The binder studied here covers a largely helical surface of ribosomal RNA large subunit methyltransferase H, where hydrophobic side chains lie among charged and polar ones. The binder is a 64-residue miniprotein with three helices. All structures and outcomes below are computed predictions, and none is a laboratory measurement.

Target sequence: MPFFMSCSVMLENFINWKIYGVSEQTFQSMKIKIISVTSKKNQFNSEIDRYIKMLPSFMKVEQLELPISKRSKQKAILQNIEEESERILRHIGPSDYLIIMDEHGKQIDTIEFSEWLKRWMDESAQPVLVIGGPDGLGQSIKERANASLSLSSLTYAHSMVPLILAEQLYRAWSILDNQPYHRQ

Starting binder: PNATAEAFQRLRDEFLVPFLTEQELRSYDSNLAEVEERGPKARASLFIQYGIAKRAVARMEAAQ

Predicted complex (target, then binder):
């Protein structure tokens, strides 16, 4: 009994043994960050976490909530926006693939989003999806962004955007994994 | 044949088949063909096959 490994341990050992030339780099987890600038904890965080946990274990999605800059009559709105953007940028490495959420960004459908996810996997990308504060995103982060994404021509409440992203990530994965969640 | 595709073929034949649905097996084999063509750069296909294998292993453990 002590010498019999579990089936899960056997699978990991089989993949990681390099007996068949499979490199350890190939199966490193894909890390995705969702960064929001917000004044309070998202009321949907339990549902967001539920969608994140429905993803396969090699897709690790992390939510990071950053505070808005304090609004005052003595501070320009642009200064608040840039302070928020600088805070975001501290969490973004030079090789991260930065996607900003922008109403004027590229509008894509669910199939296209699954193709983005496939591309991120194939390229070993580290995607970071950023949702700005109430006044939007500053020029510094827009200049750093690799892509801009619009979820819809509709305007959503700020707190719903991370929930929609989490659900859409799960839906994109279900398309790639040929699961019945997305009817196709 | 590349070593990555051979590893997943052997895993399939030696361990997974009794614990896969027909739909899972078709998906596994379709992605195996992609890995065979593109090698380890077909990372999405490798993740899909690994996910299917994990589900099969979970069923194998439940059956013990």
């Amino acid at each position: 009994m002590p010498f019999f490994m579990s089936c899960s341990v056997m699978l990991e050992n089989f993949i990681n043994w390099k007996i068949y030339g499979v490199s350890e780099q190939t199966f490193q987890s894909m890390k995705i960050k969702i960064i929001s600038v917000t004044s309070k904890k998202n009321q949907f965080n339990s549902e967001i976490d539920r969608y994140i946990k429905m993803l396969p274990s090699f897709m690790k999605v992390e939510q990071l909530e950053l505070p808005i800059s304090k609004r005052s009559k003595q501070k320009a709105i642009l200064q608040n926006i840039e302070e928020e953007s600088e805070r975001i940028l501290r969490h973004i490495g030079p090789s991260d693939y930065l996607i900003i959420m922008d109403e004027h960004g590229k509008q894509i459908d669910t199939i296209e989003f699954s193709e983005w996810l496939k591309r991120w996997m194939d390229e070993s990308a580290q995607p970071v999806l950023v949702i700005g504060g109430p006044d939007g995103l500053g020029q510094s982060i827009k200049e750093r962004a690799n892509a801009s994404l619009s979820l819809s021509s509709l305007t959503y409440a700020h707190s719903m955007v991370p929930l929609i992203l989490a659900e859409q990530l799960y839906r994109a994965w279900s398309i790639l994994d040929n699961q019945p969640y997305h009817r196709q | 044949p590349n070593a990555t595709a051979e590893a997943f073929q052997r895993l399939r034949d030696e361990f997974l088949v009794p614990f896969l649905t027909e739909q899972e097996l078709r998906s596994y084999d379709s992605n195996l063909a992609e890995v065979e063509e593109r090698g380890p750069k077909a990372r999405a296909s490798l993740f899909i096959q690994y996910g299917i294998a994990k589900r099969a292993v979970a069923r194998m453990e439940a059956a013990q």

Each mutant is built on the running best and compared with it. Substitutions are always in the binder, and target residues are identified as such.

Problem: S27, in helix 2, only grazes target D177 and N178. Is S27→T likely to strengthen binding?

Solution: Yes, likely, and this mutant becomes the running best. T27 hydrogen-bonds to target N178 and packs against it, although binder R43 loses its packing on target M121. Threonine keeps the hydroxyl and adds a methyl group, which may steady it against the asparagine.

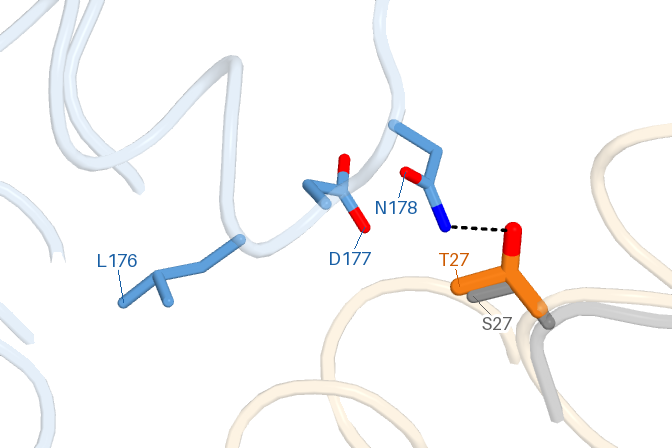
S27→T beside target L176, D177 and N178, with the old side chain gray, the new one orange and target residues blue. Dashes in these pictures mark polar contacts in a single prediction; the discussion ignores those that don't recur across predictions.

Problem: Q23, in helix 2, brushes target N178, while I48, in helix 3, rests on target W173 and L176. In what direction, if any, would Q23→N with I48→V move binding?

Solution: Upward, by prediction, and both are carried forward. N23 hydrogen-bonds to target N178, including its backbone, and V48 keeps the same hydrophobic partners. The shorter amide may suit the spacing better, but neither substitution can be credited alone.

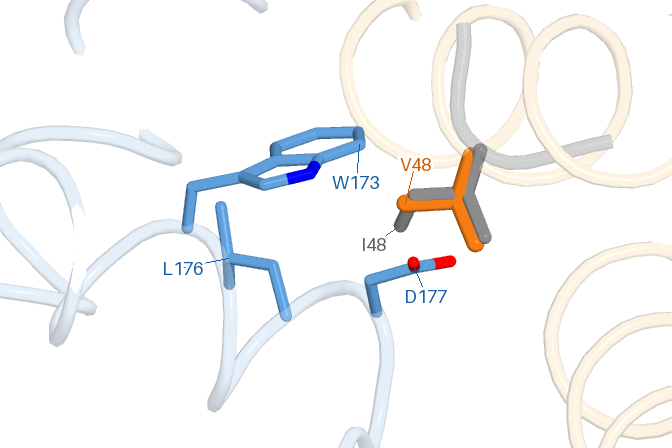
I48→V with target W173, L176 and D177.

Problem: R38, in helix 2, forms a salt bridge with target D122 and lies near the like charge of target K118. F47, in helix 3, packs against target F27, F58 and M121. Would swapping in R38→N and F47→L be an upgrade?

Solution: No, a predicted downgrade. N38 has no stable target contact, while L47 keeps the phenylalanine's partners. The lost salt bridge, the smaller side chain at 47, or both could be responsible.

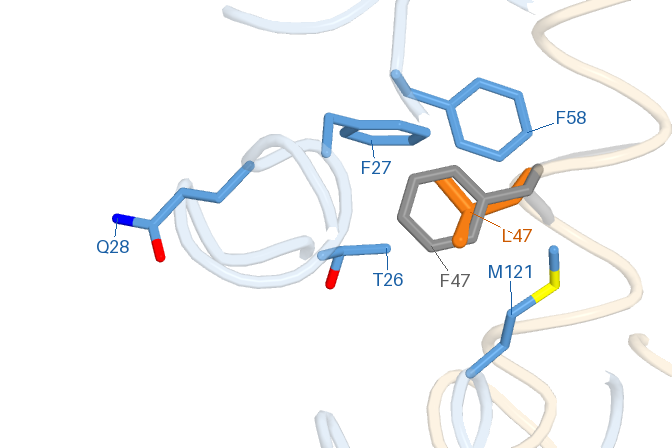
F47→L with target T26, F27, Q28, F58 and M121.

Problem: P40, in the loop before helix 3, rests against target V22. What is the verdict on P40→L?

Solution: Neutral in the prediction, so P40 stays. L40 merely skims target T26, which suggests that the contact with target V22 contributes little.

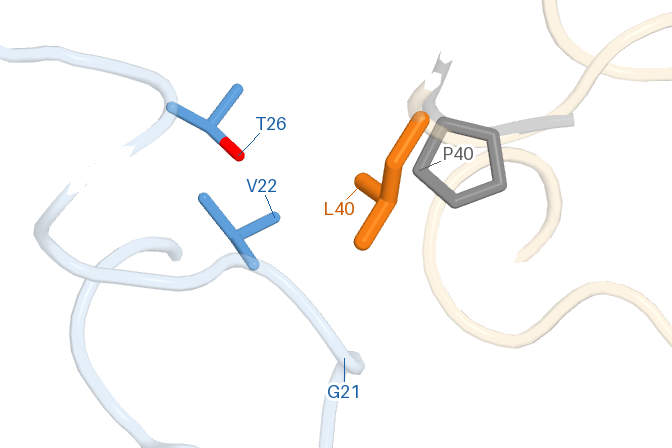
P40→L near target G21, V22 and T26.

Problem: A53, in helix 3, touches target L11. What happens to binding when the binder carries A53→F?

Solution: It probably stays level, and A53 is retained. The ring reaches target E12 and I15 as well as target L11. There seems to be room for it, but extra contact need not bring extra benefit.

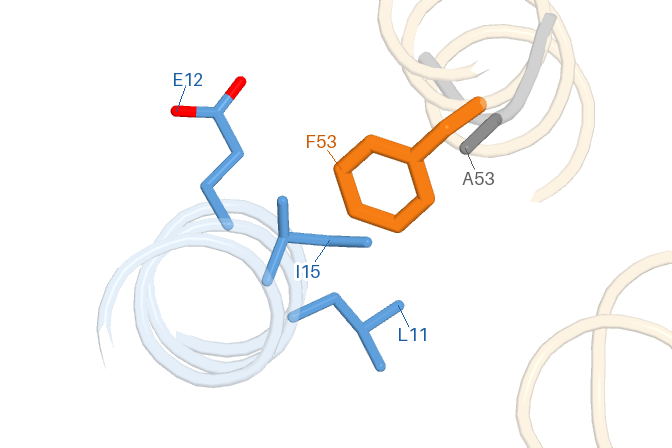
A53→F with target L11, E12 and I15.

Problem: G51, in helix 3, makes only slight contact with target F58. Would ordering G51→K give a better binder?

Solution: No, a far worse one is predicted. K51 packs against target W173 and D177 and forms a salt bridge with the latter, and binder F47 gains contact with target P56 and W173. However, binder N23 loses its bond to the backbone of target N178, and binder R43 leaves target T26. A long, charged side chain may crowd this aromatic site and disturb contacts farther away.

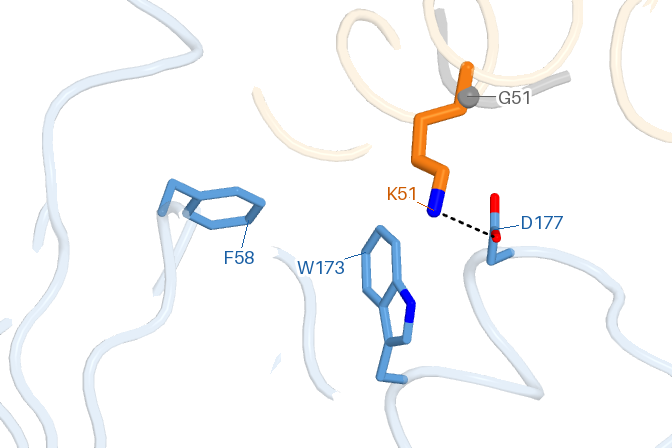
G51→K with target F58, W173 and D177.

Problem: F47 lies against target F27, F58 and M121, and G51 hardly reaches target F58. Is F47→Y with G51→A likely to strengthen binding?

Solution: Yes, likely, and the pair joins the running best. Y47 hydrogen-bonds to the backbone of target T26 and Q28 and still packs against target F58 and M121. A51 nestles against target F58 and W173. Alanine may fill a small gap and stabilize the helix, though this mutant cannot separate that from the effect of the new hydroxyl.

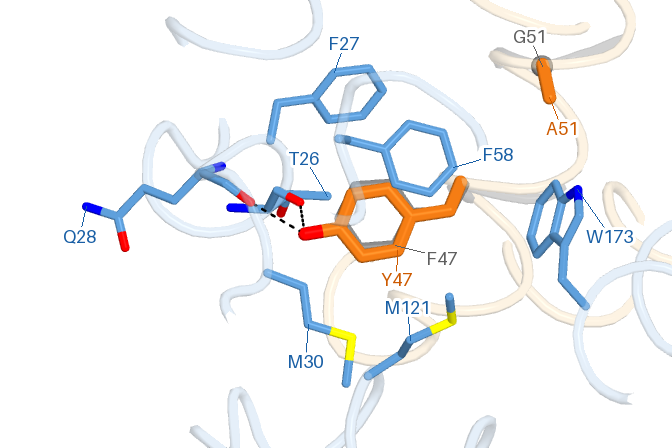
F47→Y and G51→A with target T26, F27, Q28, M30, F58, M121 and W173.

Problem: Y47 bonds to the backbone of target T26 and Q28 and contacts target F58 and M121. Which way, if any, would Y47→F move binding?

Solution: Predicted binding stays put, and Y47 is kept. F47 gives up the hydrogen bonds and regains target F27, while binder A53 loses target L11. With A51 present the hydroxyl appears dispensable, which points to G51→A as the main source of the previous gain.

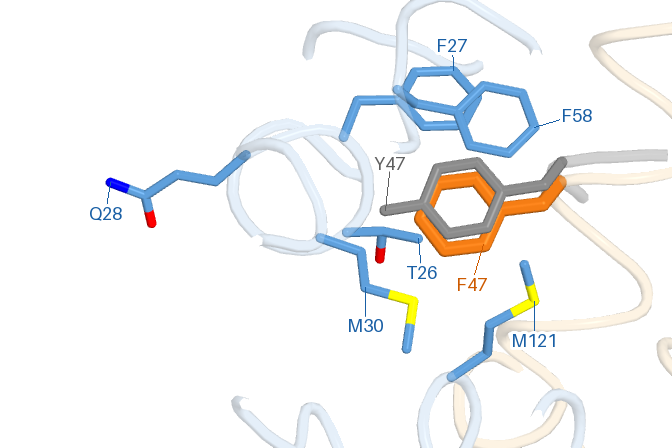
Y47→F with target T26, F27, Q28, M30, F58 and M121.

Problem: R38 pairs with target D122, close to target K118. Suppose someone swapped in R38→P. Would that be an upgrade?

Solution: No, a large predicted downgrade. P38 makes no lasting target contact, and binder E61 loses its bond to the backbone of target S8. Both mutants lacking R38 fare worse, consistent with a useful salt bridge. Proline may also distort the helix, so charge need not explain the whole loss.

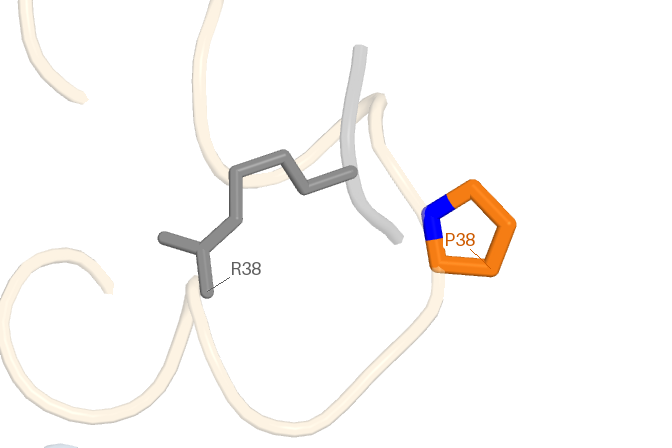
R38→P, with the old binder laid onto the new pose and no target residue near enough to draw.

Problem: L46, in helix 3, leans on target T26. What is the verdict on L46→D?

Solution: Computed to be neutral, so L46 stays. D46 only brushes target T26 and F27. Binder M60 gains target L11, while binder F15, Y50 and A53 lose contacts with target M10, E12 and L11, respectively. Tolerance of a charge suggests that position 46 is peripheral.

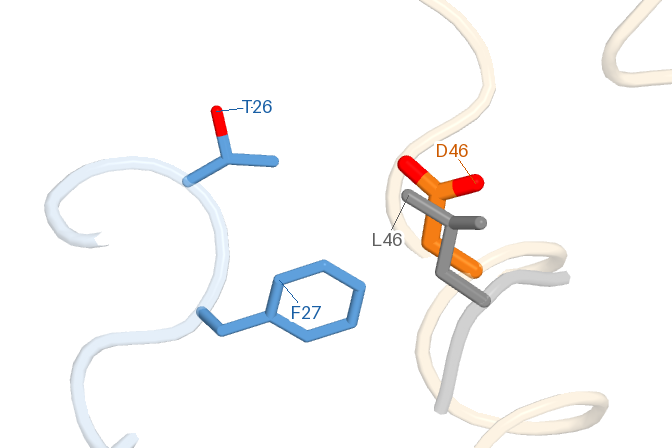
L46→D beside target T26 and F27.

Problem: Binder L11, in helix 1, packs against target L11 and F14. What happens to binding with L11→A?

Solution: It probably deteriorates. A11 reaches only target F14, and the binder shifts. Binder T4 now meets target W17 and binder F8 meets target F14 and K18, but binder R43, V57 and E61 each lose contact with a partner. The leucine's bulk seems to help seat the binder on this hydrophobic patch.

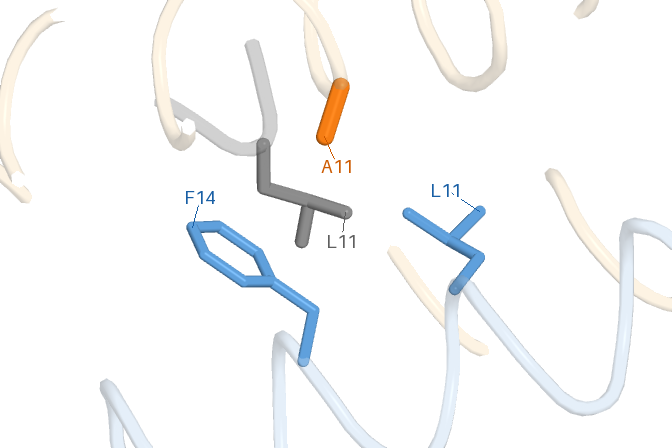
Binder L11→A with target L11 and F14.

Problem: In helix 1, T4 grazes target I19 and V22, and F15 rests on target M1 and M10. Would ordering T4→I with F15→V give a better binder?

Solution: No, a predicted equivalent, and neither is adopted. I4 packs against target V22, V15 scarcely reaches target M10, and binder Y50 picks up target L11. A gain may offset a loss, or both positions may matter little.

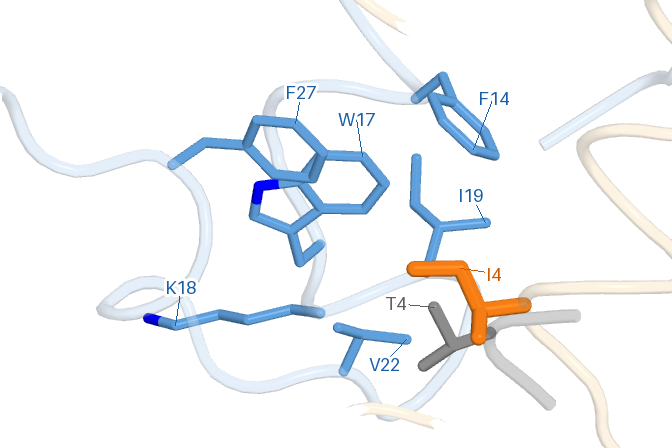
T4→I with target F14, W17, K18, I19, V22 and F27.

Problem: Y47 sits against target F58 and M121 and bonds to the backbone of target T26 and Q28. Is Y47→I likely to strengthen binding?

Solution: No, it probably weakens it greatly. I47 contacts target F27, F58 and W173 in a shifted pose. Binder F8, F15 and L46 find new partners, but binder N23 loses its bonds to target N178 and binder R43 leaves target T26. Since phenylalanine is tolerated, the likely cause is replacing a flat ring with a shorter, branched side chain.

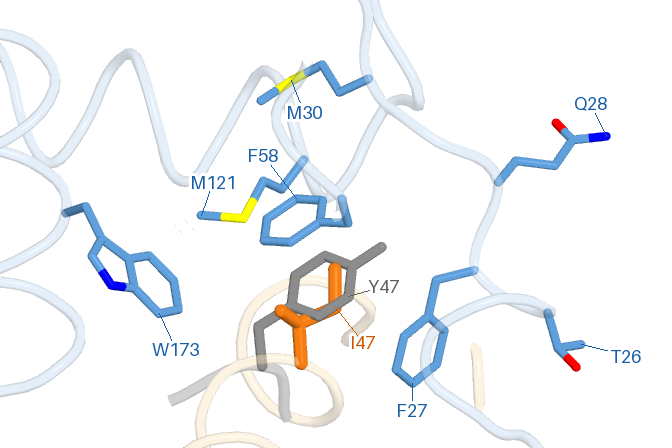
Y47→I with target T26, F27, Q28, M30, F58, M121 and W173.

Problem: V57, in helix 3, contacts target C7, S8 and L11. In what direction, if any, would V57→I move binding?

Solution: In neither direction, by prediction, so V57 remains. I57 packs against target L11 and I15, while binder Y50 loses its bond to target E12 and binder A53 loses target L11. The added carbon appears to redistribute the packing without improving it.

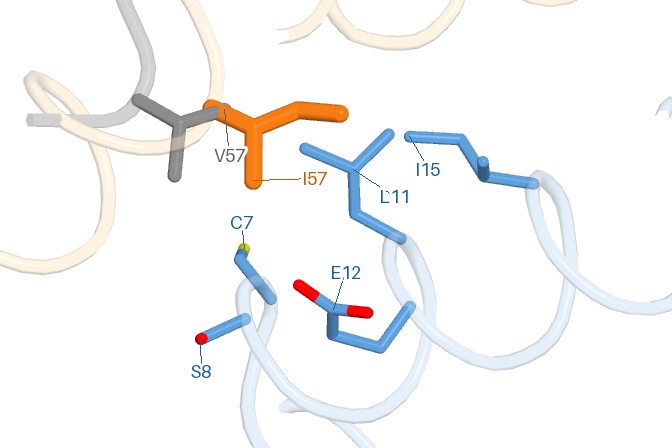
V57→I with target C7, S8, L11, E12 and I15.

Problem: R55, in helix 3, forms a salt bridge with target D177. Would swapping in R55→F be an upgrade?

Solution: No, a steep downgrade is expected. F55 only skims target D177 and Q179, and binder F15 and Y50 lose their packing on target M10 and F58, respectively. A ring cannot supply the charge that this polar spot seems to favor.

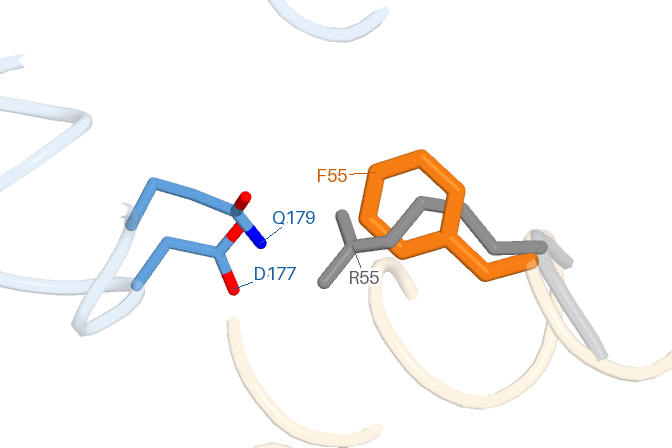
R55→F near target D177 and Q179.

Problem: N23 hydrogen-bonds to target N178. A44, in helix 3, packs against target K118 and M121 and bonds through its backbone to target D122. What is the verdict on N23→L with A44→N?

Solution: Detrimental in the prediction. L23 touches target N178 but cannot make the amide's hydrogen bonds. N44 keeps alanine's contacts and adds packing and a hydrogen bond with target D122, while binder R43 leaves target T26 and binder R38 is no longer close to target K118. Lost bonding at 23 or crowding at 44 could each account for the decline.

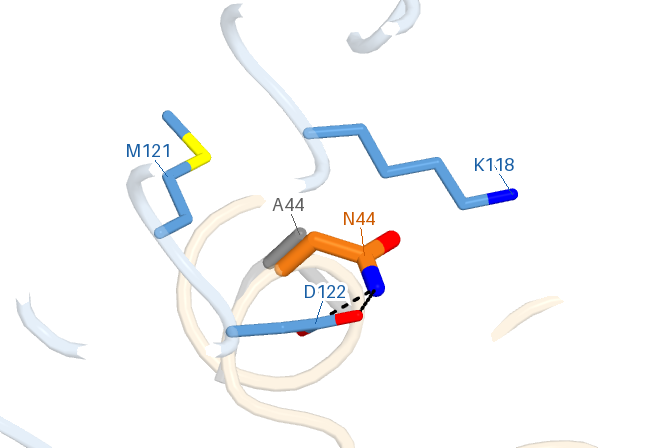
A44→N with target K118, M121 and D122.

Problem: K41, in the loop before helix 3, hardly touches target D122. What happens to binding with K41→R?

Solution: It probably stays level, and K41 is kept. R41 has the same charge and the same glancing contact, so there is little reason to expect a change.

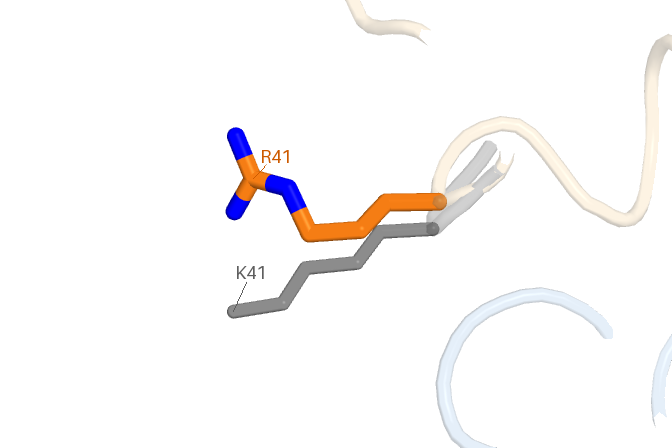
K41→R, with no target residue close enough to be shown.

Problem: In helix 3, A51 sits against target F58 and W173, and M60 against target C7. Would ordering A51→M with M60→I give a better binder?

Solution: No, a worse one is predicted. M51 adds contact with target P56, and I60 packs against target L11 instead of target C7. Binder Y50 loses target E12 and F58, and binder A53 loses target L11. Crowding at 51 would agree with the lysine result, but M60→I may share the blame.

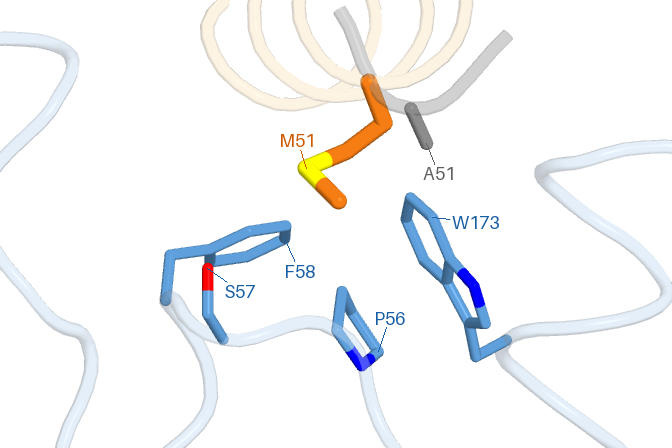
A51→M with target P56, S57, F58 and W173.

The best design overall carries Q23→N, S27→T, F47→Y, I48→V and G51→A. It is predicted to bind far better than the starting binder, with a confidently modelled interface.

Final binder: PNATAEAFQRLRDEFLVPFLTENELRTYDSNLAEVEERGPKARASLYVQYAIAKRAVARMEAAQ

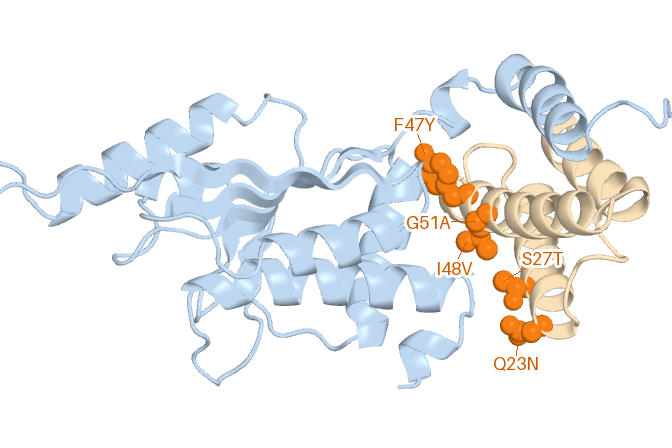
The final complex, with the target pale blue, the binder pale orange and side chains that differ from the start as orange spheres.

For this target, the predictions favor an aromatic ring, Y or F, at binder position 47 against target F58 and M121, and a small alanine at 51 against target F58 and W173. A leucine at binder position 11 covers the hydrophobic patch of target L11 and F14. Around these, they favor arginines at 38 and 55 to pair with target D122 and D177, and threonine at 27 beside target N178. N23 and V48 are supported only as a pair.

The predictions argue against lysine and perhaps other long side chains at 51, isoleucine at 47, alanine at 11, proline at 38 and phenylalanine at 55. Positions 40, 41, 46, 53 and 57 tolerate the substitutions tried without computed gain. A new contact is worth judging by what happens across the whole interface, since even an added salt bridge can come with much weaker predicted binding.